# Redesigning a nanobody against bifunctional PutA

Our target is the bifunctional PutA protein, or possibly one domain of it, from Gammaproteobacteria.

Target sequence: MLCLADDENDLLIQLAAVLAVGSSAVWPETDISKPLRARLPKDVQARIKLIPDWTKDEVIFDAVLHHGDSDQLRAICQQIAQRSGAIVGVNGLSHGETNVPLERLVIERALSVNTAAAGGNASLMTIG

Starting nanobody, numbered sequentially along the chain: EVQLVESGGGLVQTGGSLRLSCTASGSISSFVYMGWYRQVPGTQYELVAGIFSNGLTLYEDSVKGRFTISRDNAKNTLYLQMNSLKPEDTGMYYCAGVSLSAGGYSWGQGTQVTVSS

In silico complex, binder last:
């Protein structure tokens, strides 16, 4: 999942949701994201890929999480719409919001053919 | 498979305190991330607080300074200390854990917290 946020707290909220659905994070490499990744546990760091330019076609993601204002979200939606391949869902949140739609993310992960475990296991609050 | 069981919920007055506990059937040291989530029926689950295996924490803005998440690997228990409770904190509280080595995600059955005015 592509994770777009301007501060550490919003990146961690997004990361919590990514991990909760058994997925991996793509973080744009910034002066915020790079040192934050280094402060996480090593096996969590392995679930986070730092990318200099997420707009390049070789950067693969199945969904987008975005924290920010409506102008930022609109710009991101335009960039996503210009990419080749399948359209990915963009989930926009205001700064500090934690209402990440976990059920929708579980569905989007399953459609991405990600075979890492979690999604077929246990009593995740909706689909499991 | 690790099972999680929440306890410590109840009815409390505004301004009161509760301590939630989440006890695992196995070792919580295998969880790289644990969190407390809450839901009012008919709404989405929201993250309240999270803790990584190295002690890094995160909080929802509305609970910062009032709630404290902690984990005790020796007791296989995750805690949520809730102080200065408000009616808006009312909900079903769930404990969750992610194990990357087991490839699993675990949820508890929930404990009810009700804050009266």
């Amino acid at each position: 999942m592509l994770c777009l946020a301007d501060d550490e707290n919003d990146l961690l909220i997004q990361l919590a949701a990514v991990l909760a659905v058994g997925s991996s994070a793509v973080w744009p490499e910034t002066d915020i994201s790079k040192p934050l990744r280094a402060r996480l546990p090593k096996d969590v760091q392995a679930r986070i890929k730092l990318i200099p330019d997420w707009t390049k076609d070789e950067v693969i993601f199945d969904a987008v999480l975005h924290h920010g204002d409506s102008d930022q979200l609109r710009a991101i939606c335009q960039q996503i719409a210009q990419r080749s391949g399948a359209i990915v869902g963009v989930n926009g949140l205001s700064h500090g919001e934690t209402n990440v739609p976990l059920e929708r993310l579980v569905i989007e992960r399953a459609l991405s053919v990600n075979t890492a475990a979690a999604g077929g296991n246990a009593s995740l609050m909706t689909i499991g | 498979e690790v099972q999680l069981v929440e306890s410590g919920g109840g009815l409390v007055q505004t301004g009161g305190s509760l301590r939630l506990s989440c006890t695992a059937s196995g070792s919580i040291s295998s969880f790289v991330y644990m969190g407390w989530y809450r839901q009012v029926p008919g709404t989405q689950y929201e993250l309240v607080a999270g803790i990584f295996s190295n002690g890094l924490t995160l909080y929802e803005d509305s609970v910062k300074g009032r709630f404290t998440i902690s984990r005790d690997n020796a007791k296989n228990t995750l805690y949520l200390q809730m102080n200065s409770l408000k009616p808006e904190d009312t909900g079903m509280y769930y404990c969750a854990g992610v194990s990357l080595s087991a490839g699993g995600y675990s949820w508890g059955q929930g404990t009810q917290v009700t804050v009266s005015s």

Every structure and every change in binding we discuss is computed, and none is measured.

## Phe52 to Trp, Ser53 to Thr, Leu58 to Ile

We begin with three mutations in the nanobody's CDR2, and predicted binding is reduced. Phe52 rests against the target's Leu12, Leu15, Leu40, Pro41 and Val44, a hydrophobic patch well suited to an aromatic ring. Trp gains Ala16 but loses Pro41 as the pose shifts, perhaps because of its bulk. The other two positions keep their contacts. The starting sequence remains our working design.

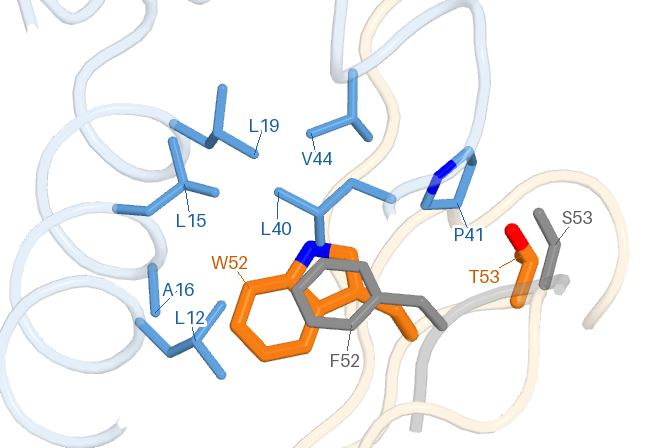
Phe52 to Trp and Ser53 to Thr near the target's Leu12, Leu40 and Pro41, with old side chains gray, new ones orange and target residues blue. Each close-up shows one of several predicted models, with close polar atoms joined by dashes; the text counts only contacts that most of the models share.

## Gly103 to Phe, Gly104 to Leu

This CDR3 mutant leaves predicted binding essentially unchanged. Both glycines only graze the target. Phe103 reaches the target's Arg47, while Leu104 finds no lasting partner. The extra bulk brings no evident benefit, so we leave it out.

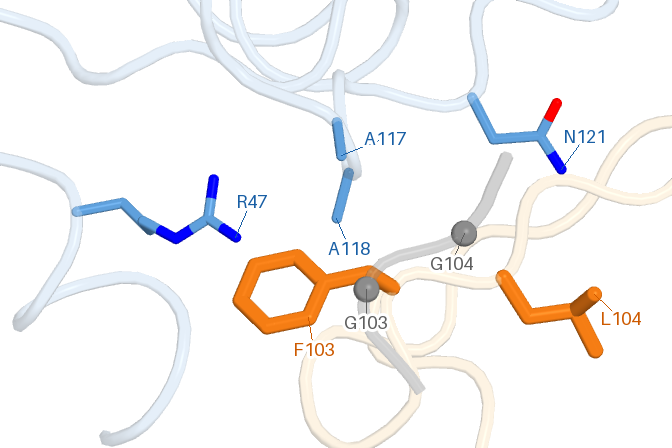
Gly103 to Phe and Gly104 to Leu, with the target's Arg47, Ala117 and Asn121.

## Val32 to Ala, Gly103 to Pro

Together, these are predicted to be helpful. In CDR1, Ala32 largely gives up valine's contact with the target's Val44, and Pro103 has no steady partner. But the nanobody repositions, and its Leu100 now meets Val44 and forms a backbone hydrogen bond with the target's Arg47. The gain may therefore be indirect. This becomes the working design.

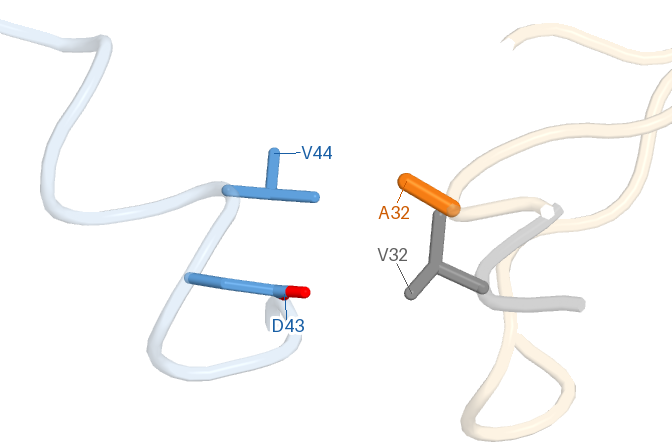
Val32 to Ala beside the target's Asp43 and Val44.

## Phe52 to Gly, Gly104 to Val

Here predicted affinity is far lower, and the complex cannot be modelled with confidence. Glycine removes the whole ring from the target's hydrophobic patch, a plausible cause, although Val104 could also disturb CDR3. We discard both.

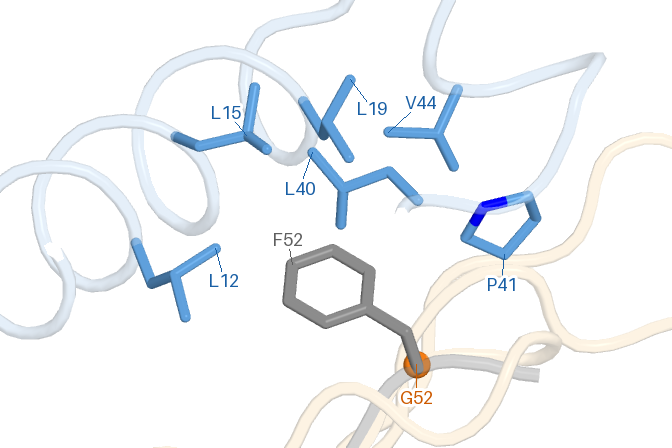
Phe52 to Gly, laid onto the earlier pose, with the target's Leu12, Leu15 and Leu40.

## Thr57 to Ser, Leu100 to Phe

This pair is predicted to be harmless, but no better. Position 57 in CDR2 brushes the target's Leu12 either way. Phe100 keeps leucine's contacts with the target's Leu19, Asp43, Val44 and Arg47, though the pose moves and the backbone hydrogen bond disappears. A nonpolar ring seems tolerable here. The working design stands.

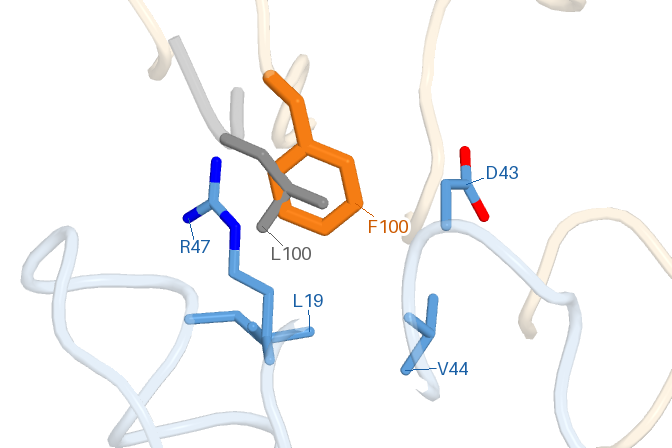
Leu100 to Phe among the target's Leu19, Asp43, Val44 and Arg47.

## Phe52 to Thr, Tyr59 to Trp

With these CDR2 mutations, predicted binding is sharply reduced, and no reliable pose emerges. Threonine is probably too small and polar to replace the ring. Tyr59 makes a backbone hydrogen bond with the target's Asn9, and we cannot tell how Trp affects it. Neither is kept.

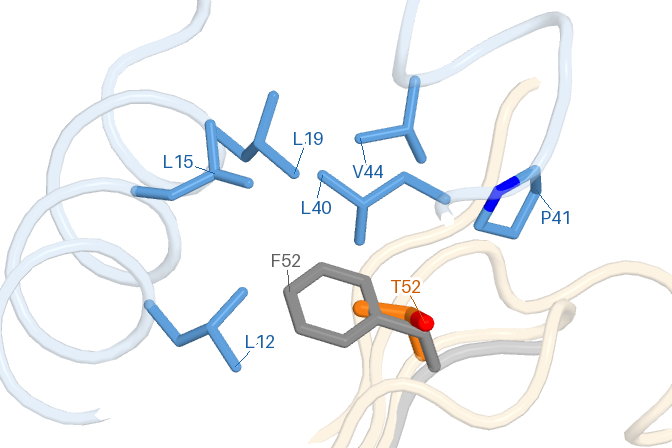
Phe52 to Thr, overlaid on the earlier pose, near the target's Leu15, Leu40 and Val44.

## Leu100 to Tyr, Ser106 to Asp

This CDR3 mutant is predicted to be very harmful. Tyr100 retains the target's Asp43 and the hydrogen bond with Arg47, but loses Leu19 and Val44. In the shifted pose, the nanobody's Leu58 also leaves the target's Ile13. Since Phe is tolerated at 100, we might suspect the hydroxyl, but Asp106 adds a charge with no steady partner and could be responsible. We drop both.

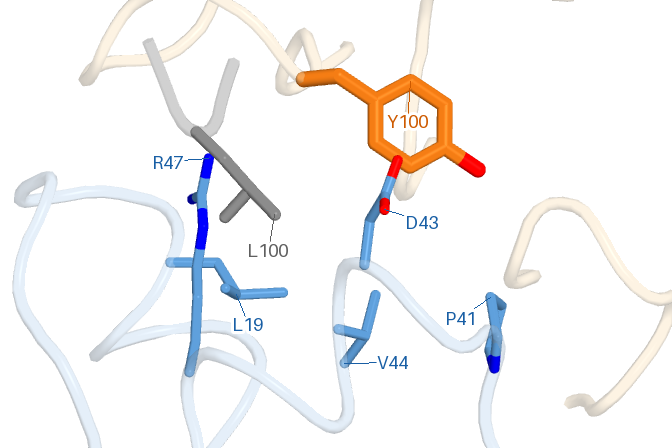
Leu100 to Tyr, with the target's Leu19, Asp43, Val44 and Arg47.

## Phe52 to Leu, Tyr105 to Pro

Predicted affinity comes out much lower. Leu52 holds only Pro41 of the target's patch, suggesting that hydrophobicity alone is insufficient. In CDR3, Pro105 extends its contacts from the target's Ala20 to Val21 and Gly22. The displaced nanobody gains some contacts around the target's Ala16 and Leu19, but loses others at Ile13, Leu40 and Thr98. We set this mutant aside.

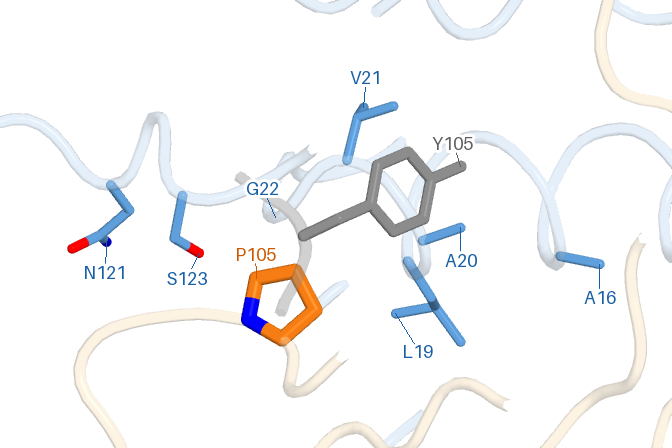
Tyr105 to Pro beside the target's Ala20, Val21 and Gly22.

## Asn54 to Tyr, Leu56 to Ile, Ser106 to Tyr

These three are predicted to be severely harmful, leaving the pose uncertain. In our working design's CDR2, Asn54 hydrogen-bonds to the backbone of the target's Arg39, and Leu56 lies against its Leu12 and Leu40. Reshaping both may spoil that fit, though Tyr106 could contribute. None goes forward.

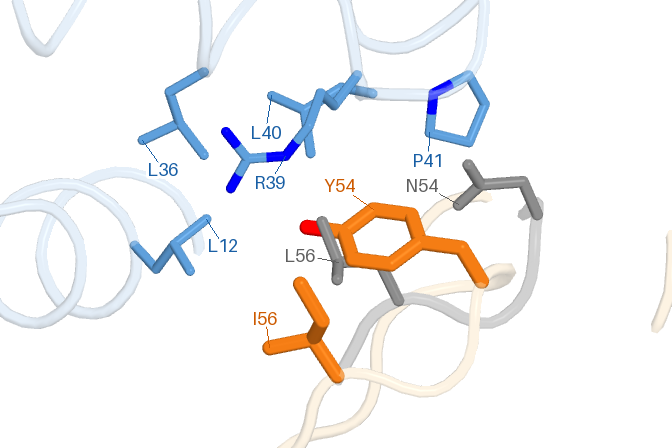
Asn54 to Tyr and Leu56 to Ile near the target's Leu12, Arg39 and Leu40.

## Phe52 to Glu, Pro103 to Leu

Predicted binding is greatly reduced, with no trustworthy complex to inspect. Glu52 would put a charge among the target's leucines, which is usually costly. Replacing Pro103 may also alter the CDR3 loop. We keep the working design.

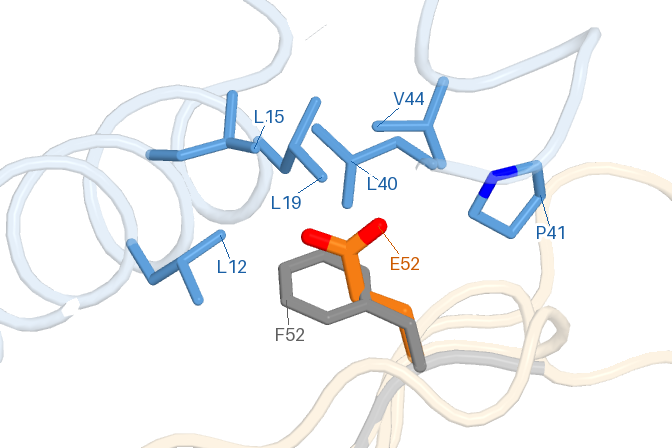
Phe52 to Glu, placed on the earlier pose, among the target's Leu12, Leu15 and Leu40.

## Phe52 to Ser, Val98 to Ala, Gly104 to Pro

For this mutant, predicted affinity is far lower and the placement is unresolved. Serine cannot cover the patch as phenylalanine does. In CDR3, Ala98 shortens a side chain that touches the target's Leu19 and Ala20, and Pro104 restricts the backbone. We cannot separate these effects, and reject the combination.

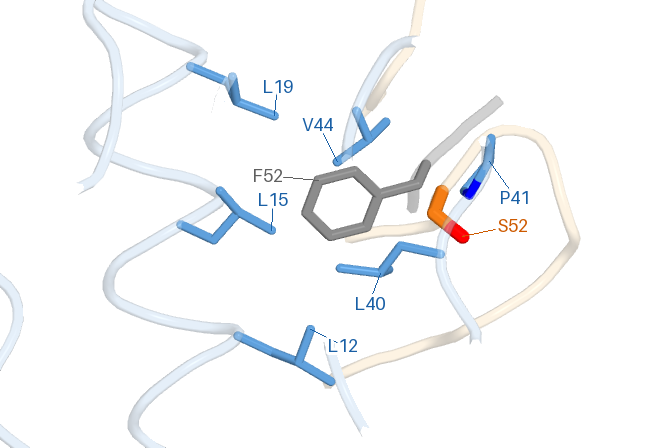
Phe52 to Ser, with the target's Leu12, Leu15, Leu40 and Val44.

## Leu56 to Met, Tyr59 to His

Predicted binding is about the same. Despite a shifted pose, flexible Met56 retains the target's Leu12 and Leu40 and also reaches Leu36 and Arg39. His59 preserves the backbone hydrogen bond with the target's Asn9. More contacts need not mean a better design, and we stay where we are.

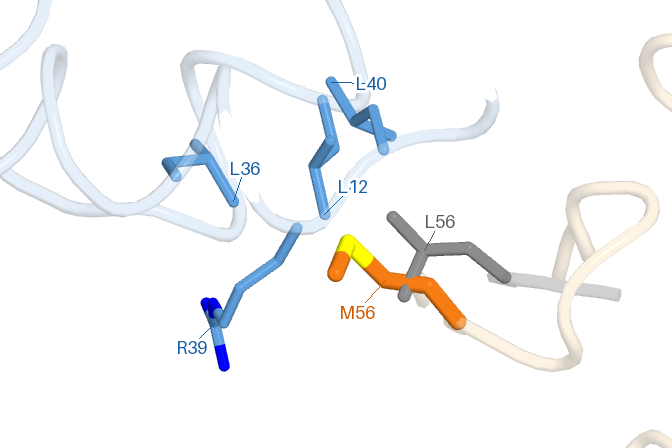
Leu56 to Met near the target's Leu12, Leu36, Arg39 and Leu40.

## Tyr33 to Val, Ala102 to Arg

With this pair, predicted binding is improved, and we have a new working design. Shortening Tyr33 in CDR1 removes its contact with the target's Ala16, and position 102 in CDR3 has no steady partner before or after. The explanation may lie in the changed pose: framework Tyr37 and Tyr45 now meet the target's Met125, and framework Gln44 hydrogen-bonds to the target's Asn99.

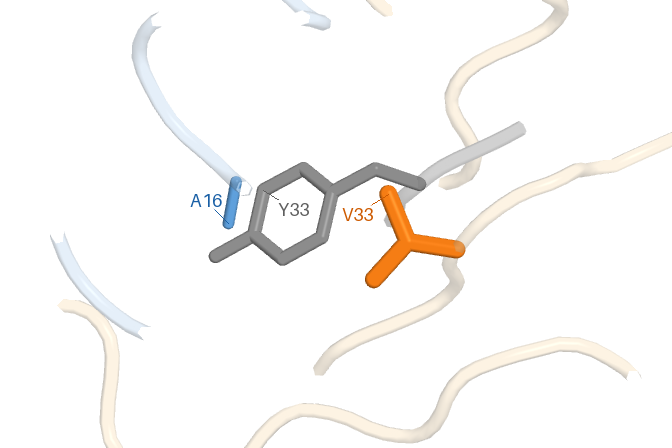
Tyr33 to Val beside the target's Ala16.

## Ser53 to Thr, Leu56 to Arg

These CDR2 mutations are predicted to be harmful. Arg56 forms a salt bridge with the target's Glu8, but trades Leu40 for Leu36 and approaches the like-charged Arg39. Two framework residues also lose the target's Met125. Repulsion may offset the salt bridge, although Thr53, still just skimming the target's Pro41, is common to this mutant and our first. We adopt neither.

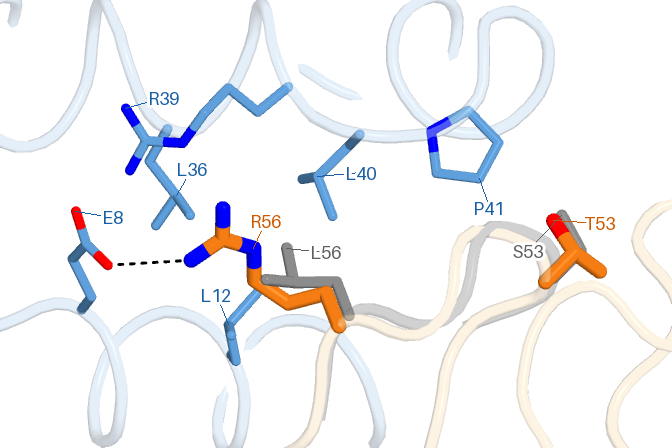
Ser53 to Thr and Leu56 to Arg, with the target's Glu8, Arg39 and Pro41.

## Asn54 to Ile, Pro103 to Met

Predicted affinity is lower here. Ile54 nestles against the target's Arg39, Leu40 and Pro41, but its side chain cannot make asparagine's hydrogen bond, which may matter more. Met103 only brushes the target's Gly22. The nanobody's Phe52 also loses the target's Val44, and framework contacts with Met125 weaken. The working design stays.

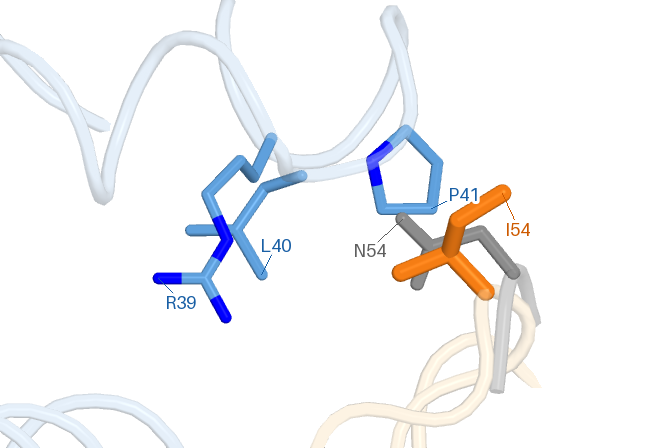
Asn54 to Ile against the target's Arg39, Leu40 and Pro41.

## Phe52 to Gly, Thr57 to Tyr, Leu100 to Gln

This combination is predicted to be very harmful, and yields no dependable pose. It strips away the CDR2 ring, enlarges a marginal contact residue at 57, and puts a polar group where Leu100 meets the target's Leu19. Losing hydrophobic contact in both loops is a plausible explanation. We carry none forward.

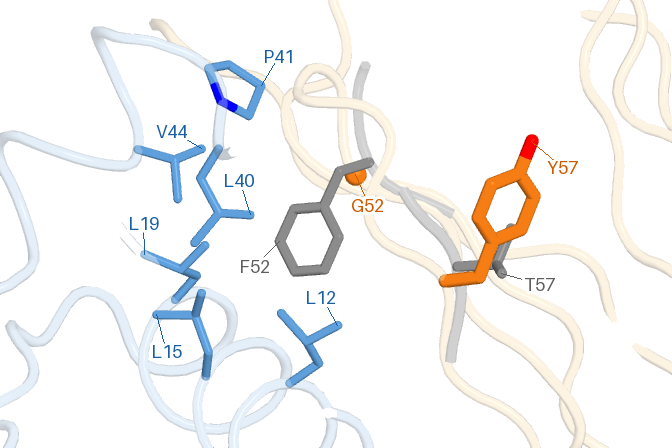
Phe52 to Gly and Thr57 to Tyr, superposed on the earlier pose, near the target's Leu12, Leu15 and Leu40.

## Ser30 to Ile, Val98 to Ala, Tyr105 to Leu

Predicted binding is improved, and we keep all three. Position 30 in CDR1 stays clear of the target, and Ala98 loosens valine's contact with the target's Leu19 and Ala20. Leu105 holds the target's Ala20 but releases Leu102 and Met125, and the framework leaves Met125 too. As the pose shifts, the nanobody's Val33 reaches the target's Leu19. Smaller CDR3 side chains may let it settle better, but the contacts do not clearly explain the gain.

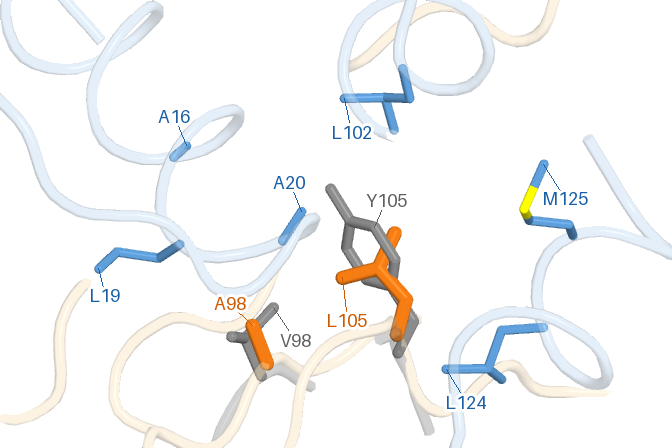
Val98 to Ala and Tyr105 to Leu, with the target's Leu19, Ala20 and Met125.

## What this target wants

That mutant is our best design, with a confidently modelled interface and far better predicted binding than the start.

Final sequence: EVQLVESGGGLVQTGGSLRLSCTASGSISIFAVMGWYRQVPGTQYELVAGIFSNGLTLYEDSVKGRFTISRDNAKNTLYLQMNSLKPEDTGMYYCAGASLSRPGLSWGQGTQVTVSS

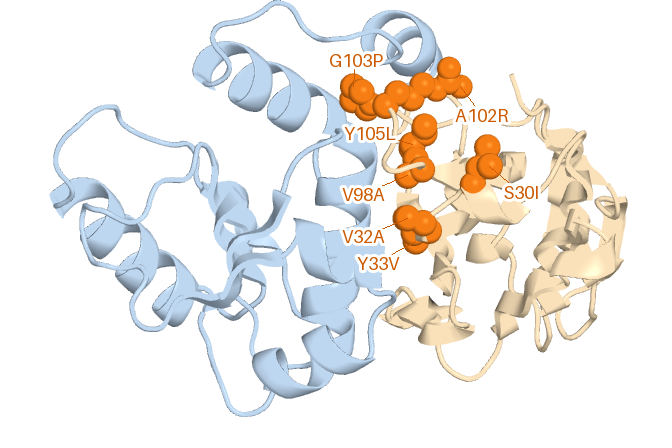
The whole final complex, with the target pale blue, the nanobody pale orange and side chains that differ from the start as orange spheres.

The predictions favor a hydrophobic CDR2 built around Phe52, which covers the target's Leu12, Leu15, Leu40 and Val44. Every mutant replacing it fares worse, though always alongside other mutations. Beside it, they favor Asn54 for its hydrogen bond to the target's Arg39, Leu or Met at 56, and Leu58 against the target's Leu12 and Ile13.

In CDR3, they favor a nonpolar Leu or Phe at 100, facing the target's Leu19, Asp43 and Arg47. Backbone hydrogen bonds link the nanobody's Leu47, Tyr59, Asp61 and Gly104 to the target's Thr98, Asn9, Gly96 and Ala20, respectively.

Every improvement includes a smaller side chain, at 32, 33, 98 or 105, and a shifted pose, though no single mutation can claim the credit. The predictions thus favor trimming around the core while preserving it, and argue against small or charged residues at 52, Arg at 56, and polar replacements at 100.